Student: The target is an acetyltransferase (GNAT) family protein from Micromonospora: MGVFVVDKPDRPGELAACAVGTIDRRLGGPTNPSGLTGYVYNVVTDPGCRRRGYSRACLEALLEWFAGRGVRKIDLRASADGEPLYRSLGFVAVSGPTMRLNLPPR

The starting nanobody, numbered sequentially along its chain, is: QVQLVESGGGLVQPGGSLRLSCVASGFTDSSGTTNWFRQAPGKEREFVAGVNLNDGSTYYADSVKGRFTVSRDDAKNTVYLQMNSLKPEDTGVYYCKRFFLSTARFLWGQGTQVTVSS

Predicted structure:
Amino acid sequence: MGVFVVDKPDRPGELAACAVGTIDRRLGGPTNPSGLTGYVYNVVTDPGCRRRGYSRACLEALLEWFAGRGVRKIDLRASADGEPLYRSLGFVAVSGPTMRLNLPPR
Amino acid sequence: QVQLVESGGGLVQPGGSLRLSCVASGFTDSSGTTNWFRQAPGKEREFVAGVNLNDGSTYYADSVKGRFTVSRDDAKNTVYLQMNSLKPEDTGVYYCKRFFLSTARFLWGQGTQVTVSS
Repeated sequence: MGVFVVDKPDRPGELAACAVGTIDRRLGGPTNPSGLTGYVYNVVTDPGCRRRGYSRACLEALLEWFAGRGVRKIDLRASADGEPLYRSLGFVAVSGPTMRLNLPPR
Repeated sequence: QVQLVESGGGLVQPGGSLRLSCVASGFTDSSGTTNWFRQAPGKEREFVAGVNLNDGSTYYADSVKGRFTVSRDDAKNTVYLQMNSLKPEDTGVYYCKRFFLSTARFLWGQGTQVTVSS
């Protein structure tokens, strides 16, 4: 798991932004021979710190971390607010809906 | 050796226009992204506009929407920033930043000065 953060400039130890990624091993194929797939989640910017480039910095570090581990396929689920940022980092929309099954607690 | 070179900066009056160029040399990958940032004295570097070379989409900061346009010439490995209706608050050093998909690396240019003053 990769975790990248930026502290608030005037309050060290308080987070301005965070991005988290995981690496899954899947079956390899022609387009992804290693089978390694990165997933980006938990991209959060403190409301008072938005538009300062902090989430971009976290994501760039995370992308370099993925690349350094041989991950060439990286997925995320984009919110409407985050989509311009992800496009500016080279993400493109892919076909097919994301689906979820919620099982009730035992 | 891969380098990014910005050009086209200068002094212009309010309401004027400039076109910046970002030329990538030493590498001919036409995928990834090219983004423009600017930095005014005493301020943090801020995103201005960019293009995702993978799907052709463009995106703009709110402060420049309708005034700035990003375009590309892949044959010259160049991305342009057309800046119209310039305002004094557009003054700063403009940098291009490119993500090269094949190497998974980010690279900054050295910057070009834009000054909007009467």

Tutor: All structures and effects on binding here are model predictions, with no experiment behind them.

Student: What does the nanobody's Leu101 to Phe, in CDR3, do?

Tutor: Predicted affinity is higher, making this the current lead. Phe101 keeps the backbone hydrogen bond to the target's Arg72 and adds packing against its Gly90. Glycine leaves the backbone exposed, which may suit a flat ring. Elsewhere, binder Asn52 loses contact with target Arg87 and Gly90, and binder Glu44 trades a salt bridge with target Arg52 for a hydrogen bond to target Tyr54.

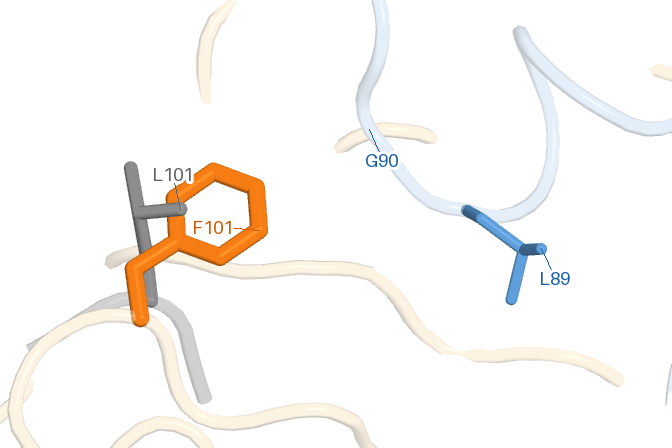
Leu101 to Phe near Leu89 and Gly90, with the old side chain gray, the new one orange and target residues blue. Dashes in these pictures mark polar contacts in a single prediction; the description keeps to bonds found in a majority of the models.

Student: How about Asp55 to Phe in CDR2, with Lys97 to His in CDR3?

Tutor: That is expected to be a much weaker binder. Phe55 rests against the target's Val92, which Asp only grazed, but His97 makes a hydrogen bond to target Glu60 where Lys made a salt bridge, and the nanobody shifts. Losing the charge pair may be costly, though either mutation could be responsible.

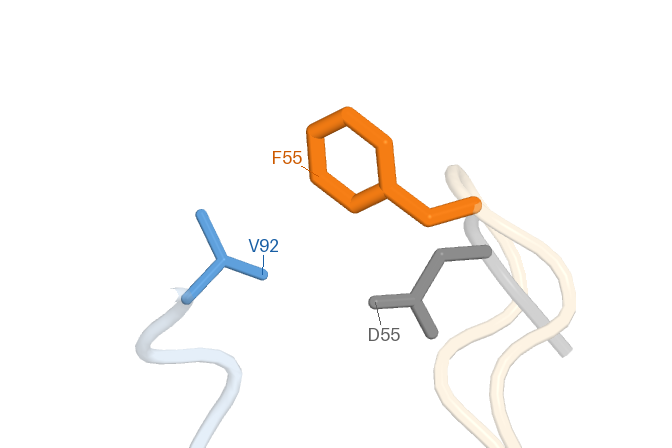
Asp55 to Phe beside the target's Val92.

Student: And Phe106 to Tyr, in CDR3?

Tutor: Predicted affinity is far lower. Phe106 lies against the target's helical residues Glu60, Glu64 and Leu89, while the Tyr variant cannot be placed reliably. Perhaps the added hydroxyl lacks room or a polar partner.

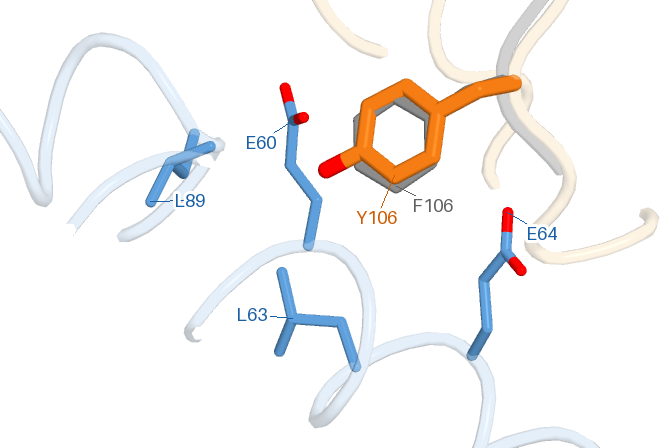
Phe106 to Tyr with the target's Glu60, Leu63, Glu64 and Leu89.

Student: What happens with Lys97 to Arg?

Tutor: We expect a much weaker binder, with no dependable binding geometry. Arg keeps the charge that pairs Lys97 with the target's Glu60, so charge alone seems insufficient. Its broader tip may fit poorly.

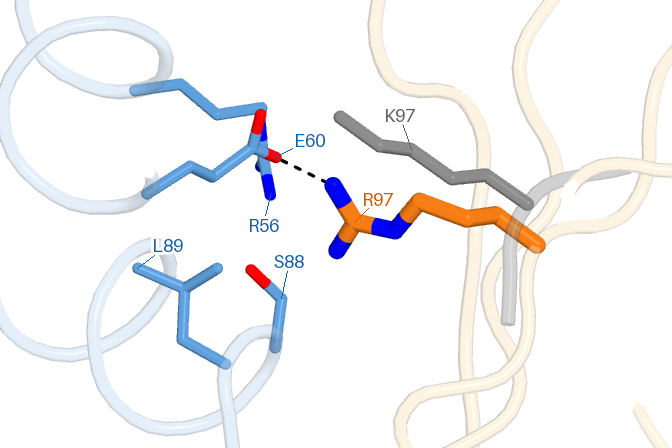
Lys97 to Arg among the target's Arg56, Glu60, Ser88 and Leu89.

Student: Suppose Phe99 and Phe101, both in CDR3, become Ile?

Tutor: Predicted affinity is sharply lower, and the docking becomes uncertain. In the current lead, Phe99 leans on the target's Leu63 and Phe101 covers its Gly90. Ile is hydrophobic too, but shorter and branched near the backbone, so it may not replace those flat surfaces. The two effects can't be separated.

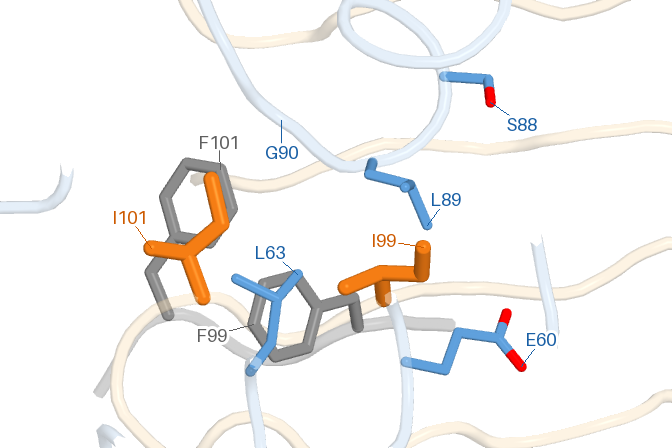
Phe99 to Ile and Phe101 to Ile with the target's Glu60, Leu63, Ser88, Leu89 and Gly90.

Student: What about Tyr59 to Lys, in CDR2?

Tutor: It is expected to be a far weaker binder. Tyr59 lies against the target's Arg87 and Ser88 and hydrogen-bonds to the Arg87 backbone. No reliable complex emerges with Lys, plausibly because it removes the ring and brings positive charge near an arginine.

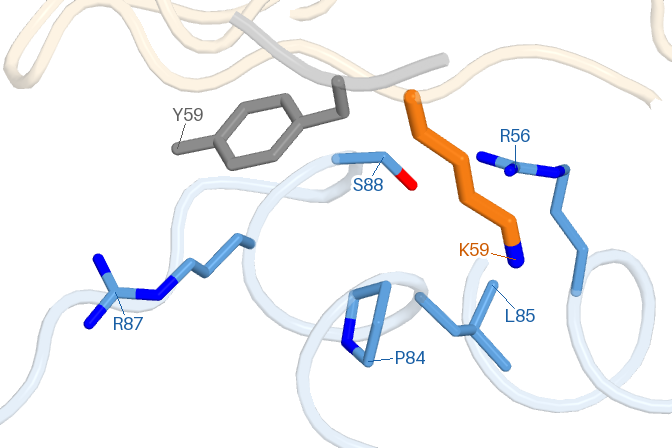
Tyr59 to Lys near the target's Arg56, Pro84, Leu85, Arg87 and Ser88.

Student: How does Phe99 to Leu fare?

Tutor: Predicted affinity is much lower, and the nanobody's placement is unresolved. Leu could in principle pack against the target's Leu63 as Phe does, so this suggests that shape matters beyond hydrophobicity.

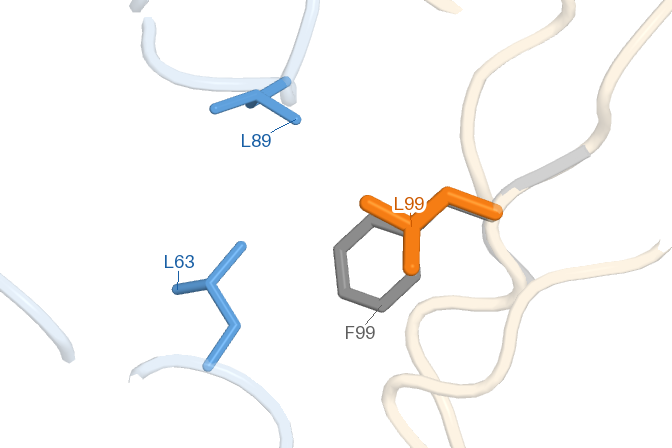
Phe99 to Leu beside the target's Leu63 and Leu89.

Student: And Ser102 to Tyr with Phe106 to Lys, both in CDR3?

Tutor: The pair is expected to give a much weaker binder. Tyr102 retains the backbone hydrogen bond to the target's Arg72. Lys106 gains a salt bridge with target Glu60 but gives up the ring's packing on Glu60, Glu64 and Leu89. That may be a poor trade, although Tyr102 could contribute.

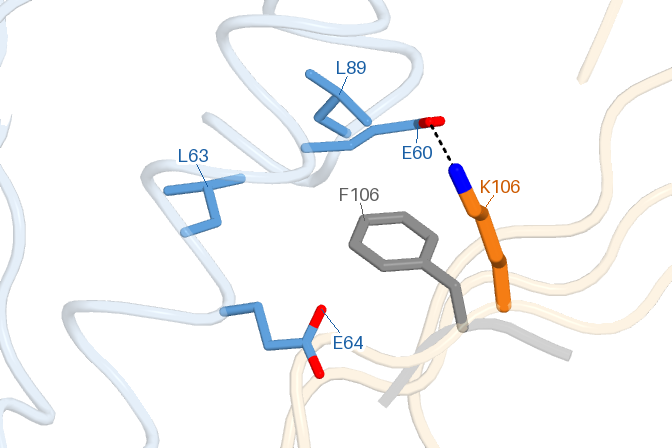
Phe106 to Lys with the target's Glu60, Leu63, Glu64 and Leu89.

Student: What comes of Tyr59 to Trp with Phe106 to Arg?

Tutor: Predicted affinity is far lower, with no trustworthy structure. The mutations replace both the ring on the target's Arg87 and Ser88 and the ring on its Glu60, Glu64 and Leu89. Earlier results at 106 make Arg the likelier cause, but this trial doesn't isolate it.

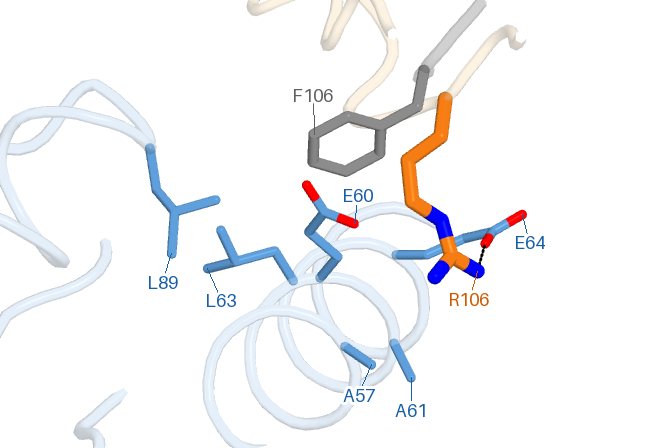
Phe106 to Arg near the target's Glu60, Leu63, Glu64 and Leu89.

Student: And Phe99 to Val with Phe106 to Tyr?

Tutor: A much weaker binder is expected, and its orientation is uncertain. Val may be too short to reach the target's Leu63 as Phe99 does. However, Tyr106 alone already caused a large predicted loss, so we learn little about Val.

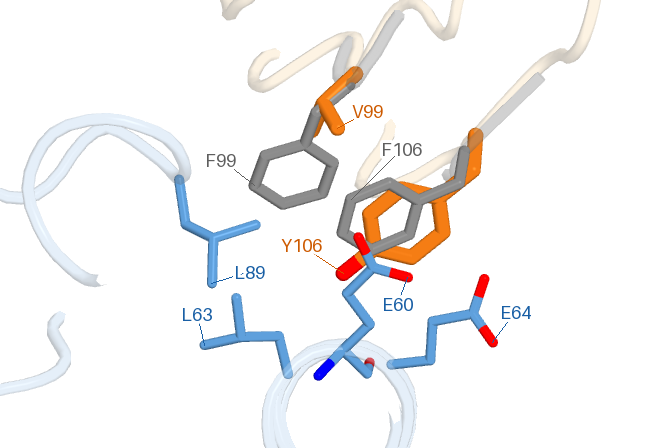
Phe99 to Val and Phe106 to Tyr, overlaid on the earlier pose, with the target's Glu60, Leu63, Glu64 and Leu89.

Student: What about Asn35 to Gln in CDR1, with Phe101 to Tyr?

Tutor: Predicted affinity is about the same, so the current lead stays. Gln35 loses Asn's hydrogen bond to the target's Ser88 backbone. Tyr101 leaves target Gly90 to pack against Ala67, Val71 and Arg72, hydrogen-bonding to the Gly70 and Val71 backbones. Binder Asn52 gains contacts around target Gly90, while binder Phe37 comes off target Arg56. Gains and losses may cancel.

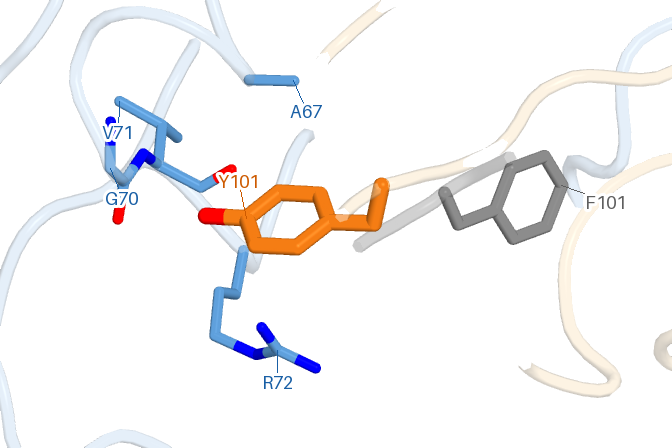
Phe101 to Tyr, with the old binder overlaid on the new pose, beside the target's Ala67, Gly70, Val71 and Arg72.

Student: How does Thr33 to His in CDR1 do alongside Phe99 to Trp?

Tutor: Predicted affinity is much lower, and no convincing arrangement appears. Thr33 hydrogen-bonds to the target's Ser88 backbone and touches its Leu89, while Phe99 meets its Leu63. Both replacements are bulkier, so either could crowd the interface.

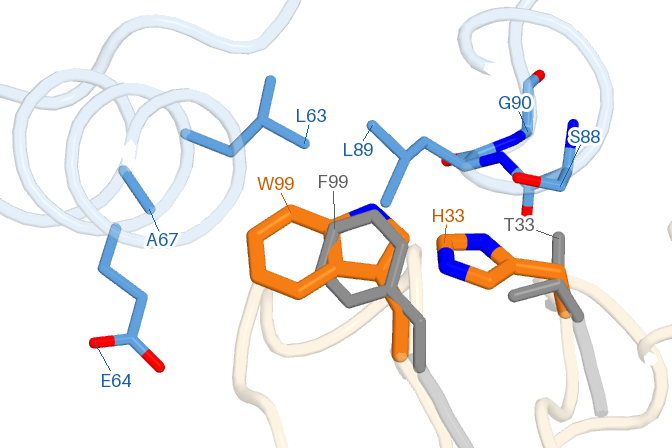
Thr33 to His and Phe99 to Trp near the target's Leu63, Ala67, Ser88 and Leu89.

Student: And Ala104 to Phe, in CDR3?

Tutor: It is expected to be a weaker binder. Ala104 only brushes the target, whereas Phe packs against its Ala67, Arg72 and Ile74. Contact with target Leu89 also passes from binder Thr33 to Phe99. These contacts don't explain the loss, a reminder that extra packing need not help.

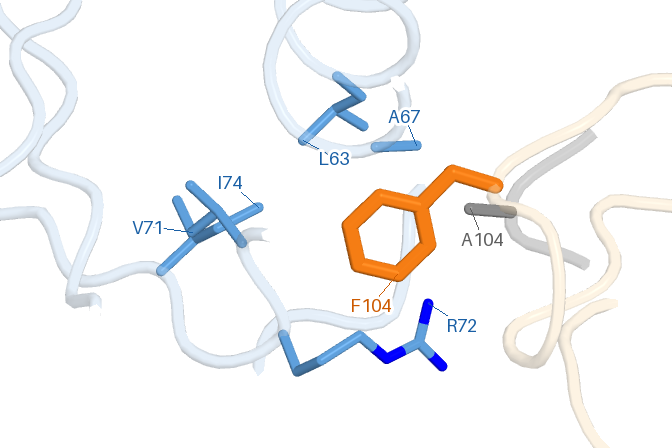
Ala104 to Phe among the target's Leu63, Ala67, Val71, Arg72 and Ile74.

Student: What about Asn52 to His with Tyr59 to Trp, both in CDR2?

Tutor: This is expected to be a stronger binder, and it becomes the current lead, keeping Phe101. Asn52 made only glancing contact, whereas His52 packs on the target's Gly90 and hydrogen-bonds to its backbone. Trp59 loses Tyr's hydrogen bond but still covers target Arg87 and Ser88, with a broader ring. Binder Thr33 slips off target Leu89. Either mutation might account for the gain.

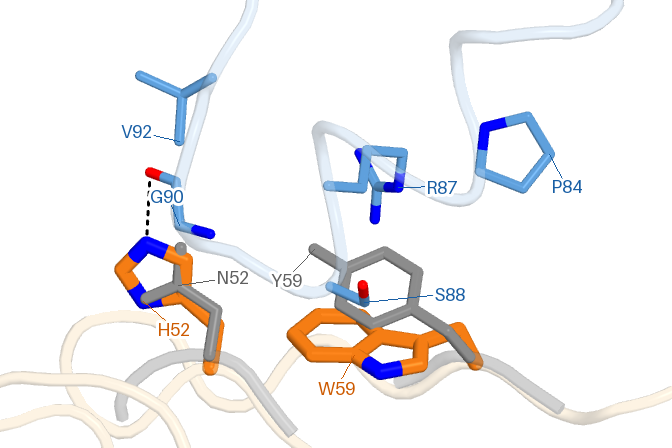
Asn52 to His and Tyr59 to Trp with the target's Pro84, Arg87, Ser88, Gly90 and Val92.

Student: And Asn35 to Gln with Ala104 to Asn?

Tutor: Predicted affinity is far lower, without a credible docked structure. Asn35's hydrogen bond to the target's Ser88 backbone is at stake, and Asn104 puts a larger, polar group near its Ala67. Gln35 was tolerated alongside Tyr101, so either Asn104 or the different surroundings could be responsible.

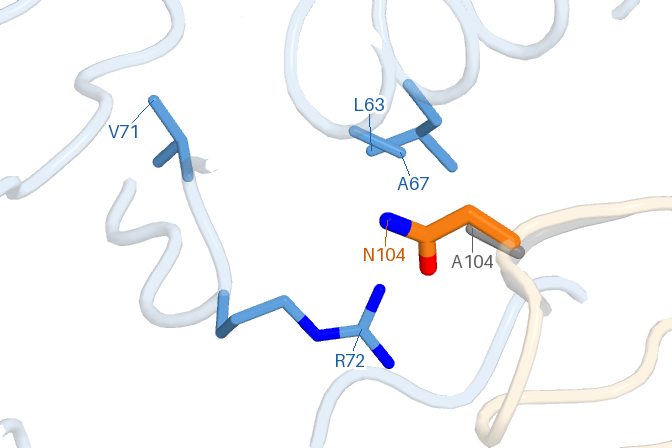
Ala104 to Asn, overlaid on the earlier pose, near the target's Leu63, Ala67, Val71 and Arg72.

Student: What do Phe99 to His and Ser102 to Gln do together?

Tutor: Predicted affinity is essentially unchanged, and neither is carried forward. His99 exchanges packing on the target's Leu63 for a hydrogen bond to its Leu89 backbone. A flat ring of roughly Phe's size may be what this spot needs. Gln102 keeps the hydrogen bond to target Arg72, which uses the binder's backbone rather than its side chain.

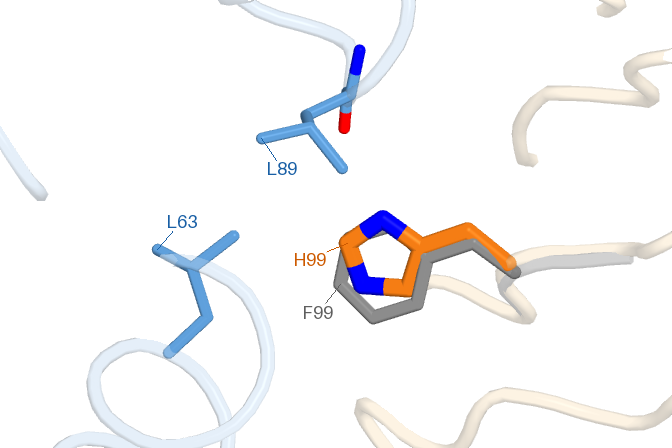
Phe99 to His beside the target's Leu63 and Leu89.

Student: How about Asn35 to Met?

Tutor: We expect a much weaker binder, whose position on the target is unclear. Met is longer and cannot replace Asn's hydrogen bond to the target's Ser88 backbone. Since Gln once lost that bond without a net penalty, losing polarity may matter as well.

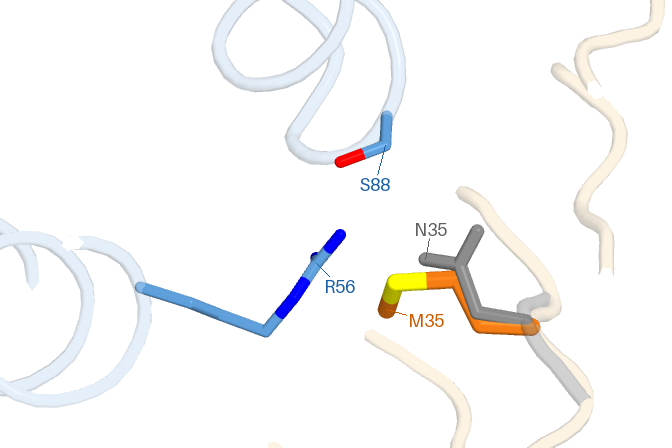
Asn35 to Met near the target's Arg56 and Ser88.

Student: And His52 back to Asn?

Tutor: Predicted affinity hardly changes, so the current lead keeps His. Asn52 merely skims the target's Gly90 and Val92, losing the packing and hydrogen bond at Gly90. Those contacts therefore seem dispensable, which points to Trp59 as the main source of the earlier gain.

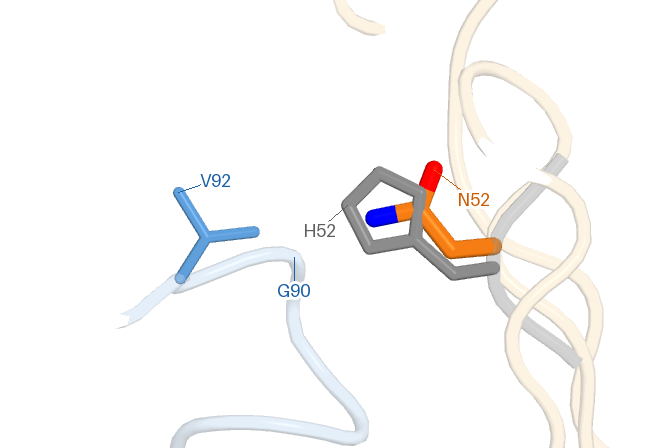
His52 to Asn beside the target's Gly90 and Val92.

Student: Which design is best overall?

Tutor: The one carrying Asn52 to His, Tyr59 to Trp and Leu101 to Phe: QVQLVESGGGLVQPGGSLRLSCVASGFTDSSGTTNWFRQAPGKEREFVAGVHLNDGSTWYADSVKGRFTVSRDDAKNTVYLQMNSLKPEDTGVYYCKRFFFSTARFLWGQGTQVTVSS

It is expected to be a much stronger binder than the starting nanobody, though confidence in its modelled interface is only moderate.

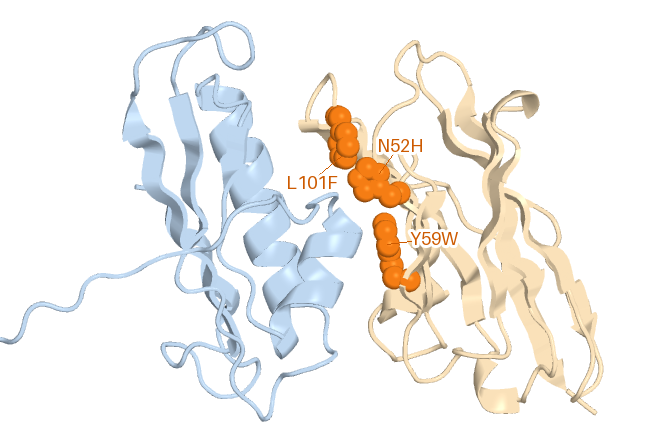
The whole final complex, with the target pale blue, the binder pale orange and side chains that differ from the start as orange spheres.

Student: So what does this target want from a binder?

Tutor: The predictions favor well-fitted rings: Trp59 on the target's Arg87 and Ser88, Phe101 on its Gly90, Phe106 against its Glu60, Glu64 and Leu89, and Phe99 on its Leu63, with His a possible alternative at 99.

They also favor Lys97 paired with target Glu60, and the small polar Thr33 and Asn35 bonding to the target's Ser88 backbone. Binder positions 101 and 102 hold target Arg72 through their backbones, and 52 and 102 appear to allow some variety. The framework's Phe37 and Glu44 meet target Arg56 and Arg52, but were never varied.

Single mutations argue against Met at 35, Lys at 59, Arg at 97, Leu at 99, Phe at 104 and Tyr at 106. Positive charge at 106 also looks unfavorable, though it appeared only alongside other mutations. Even conservative swaps can carry a large predicted cost here, so shape seems to count as much as chemical class.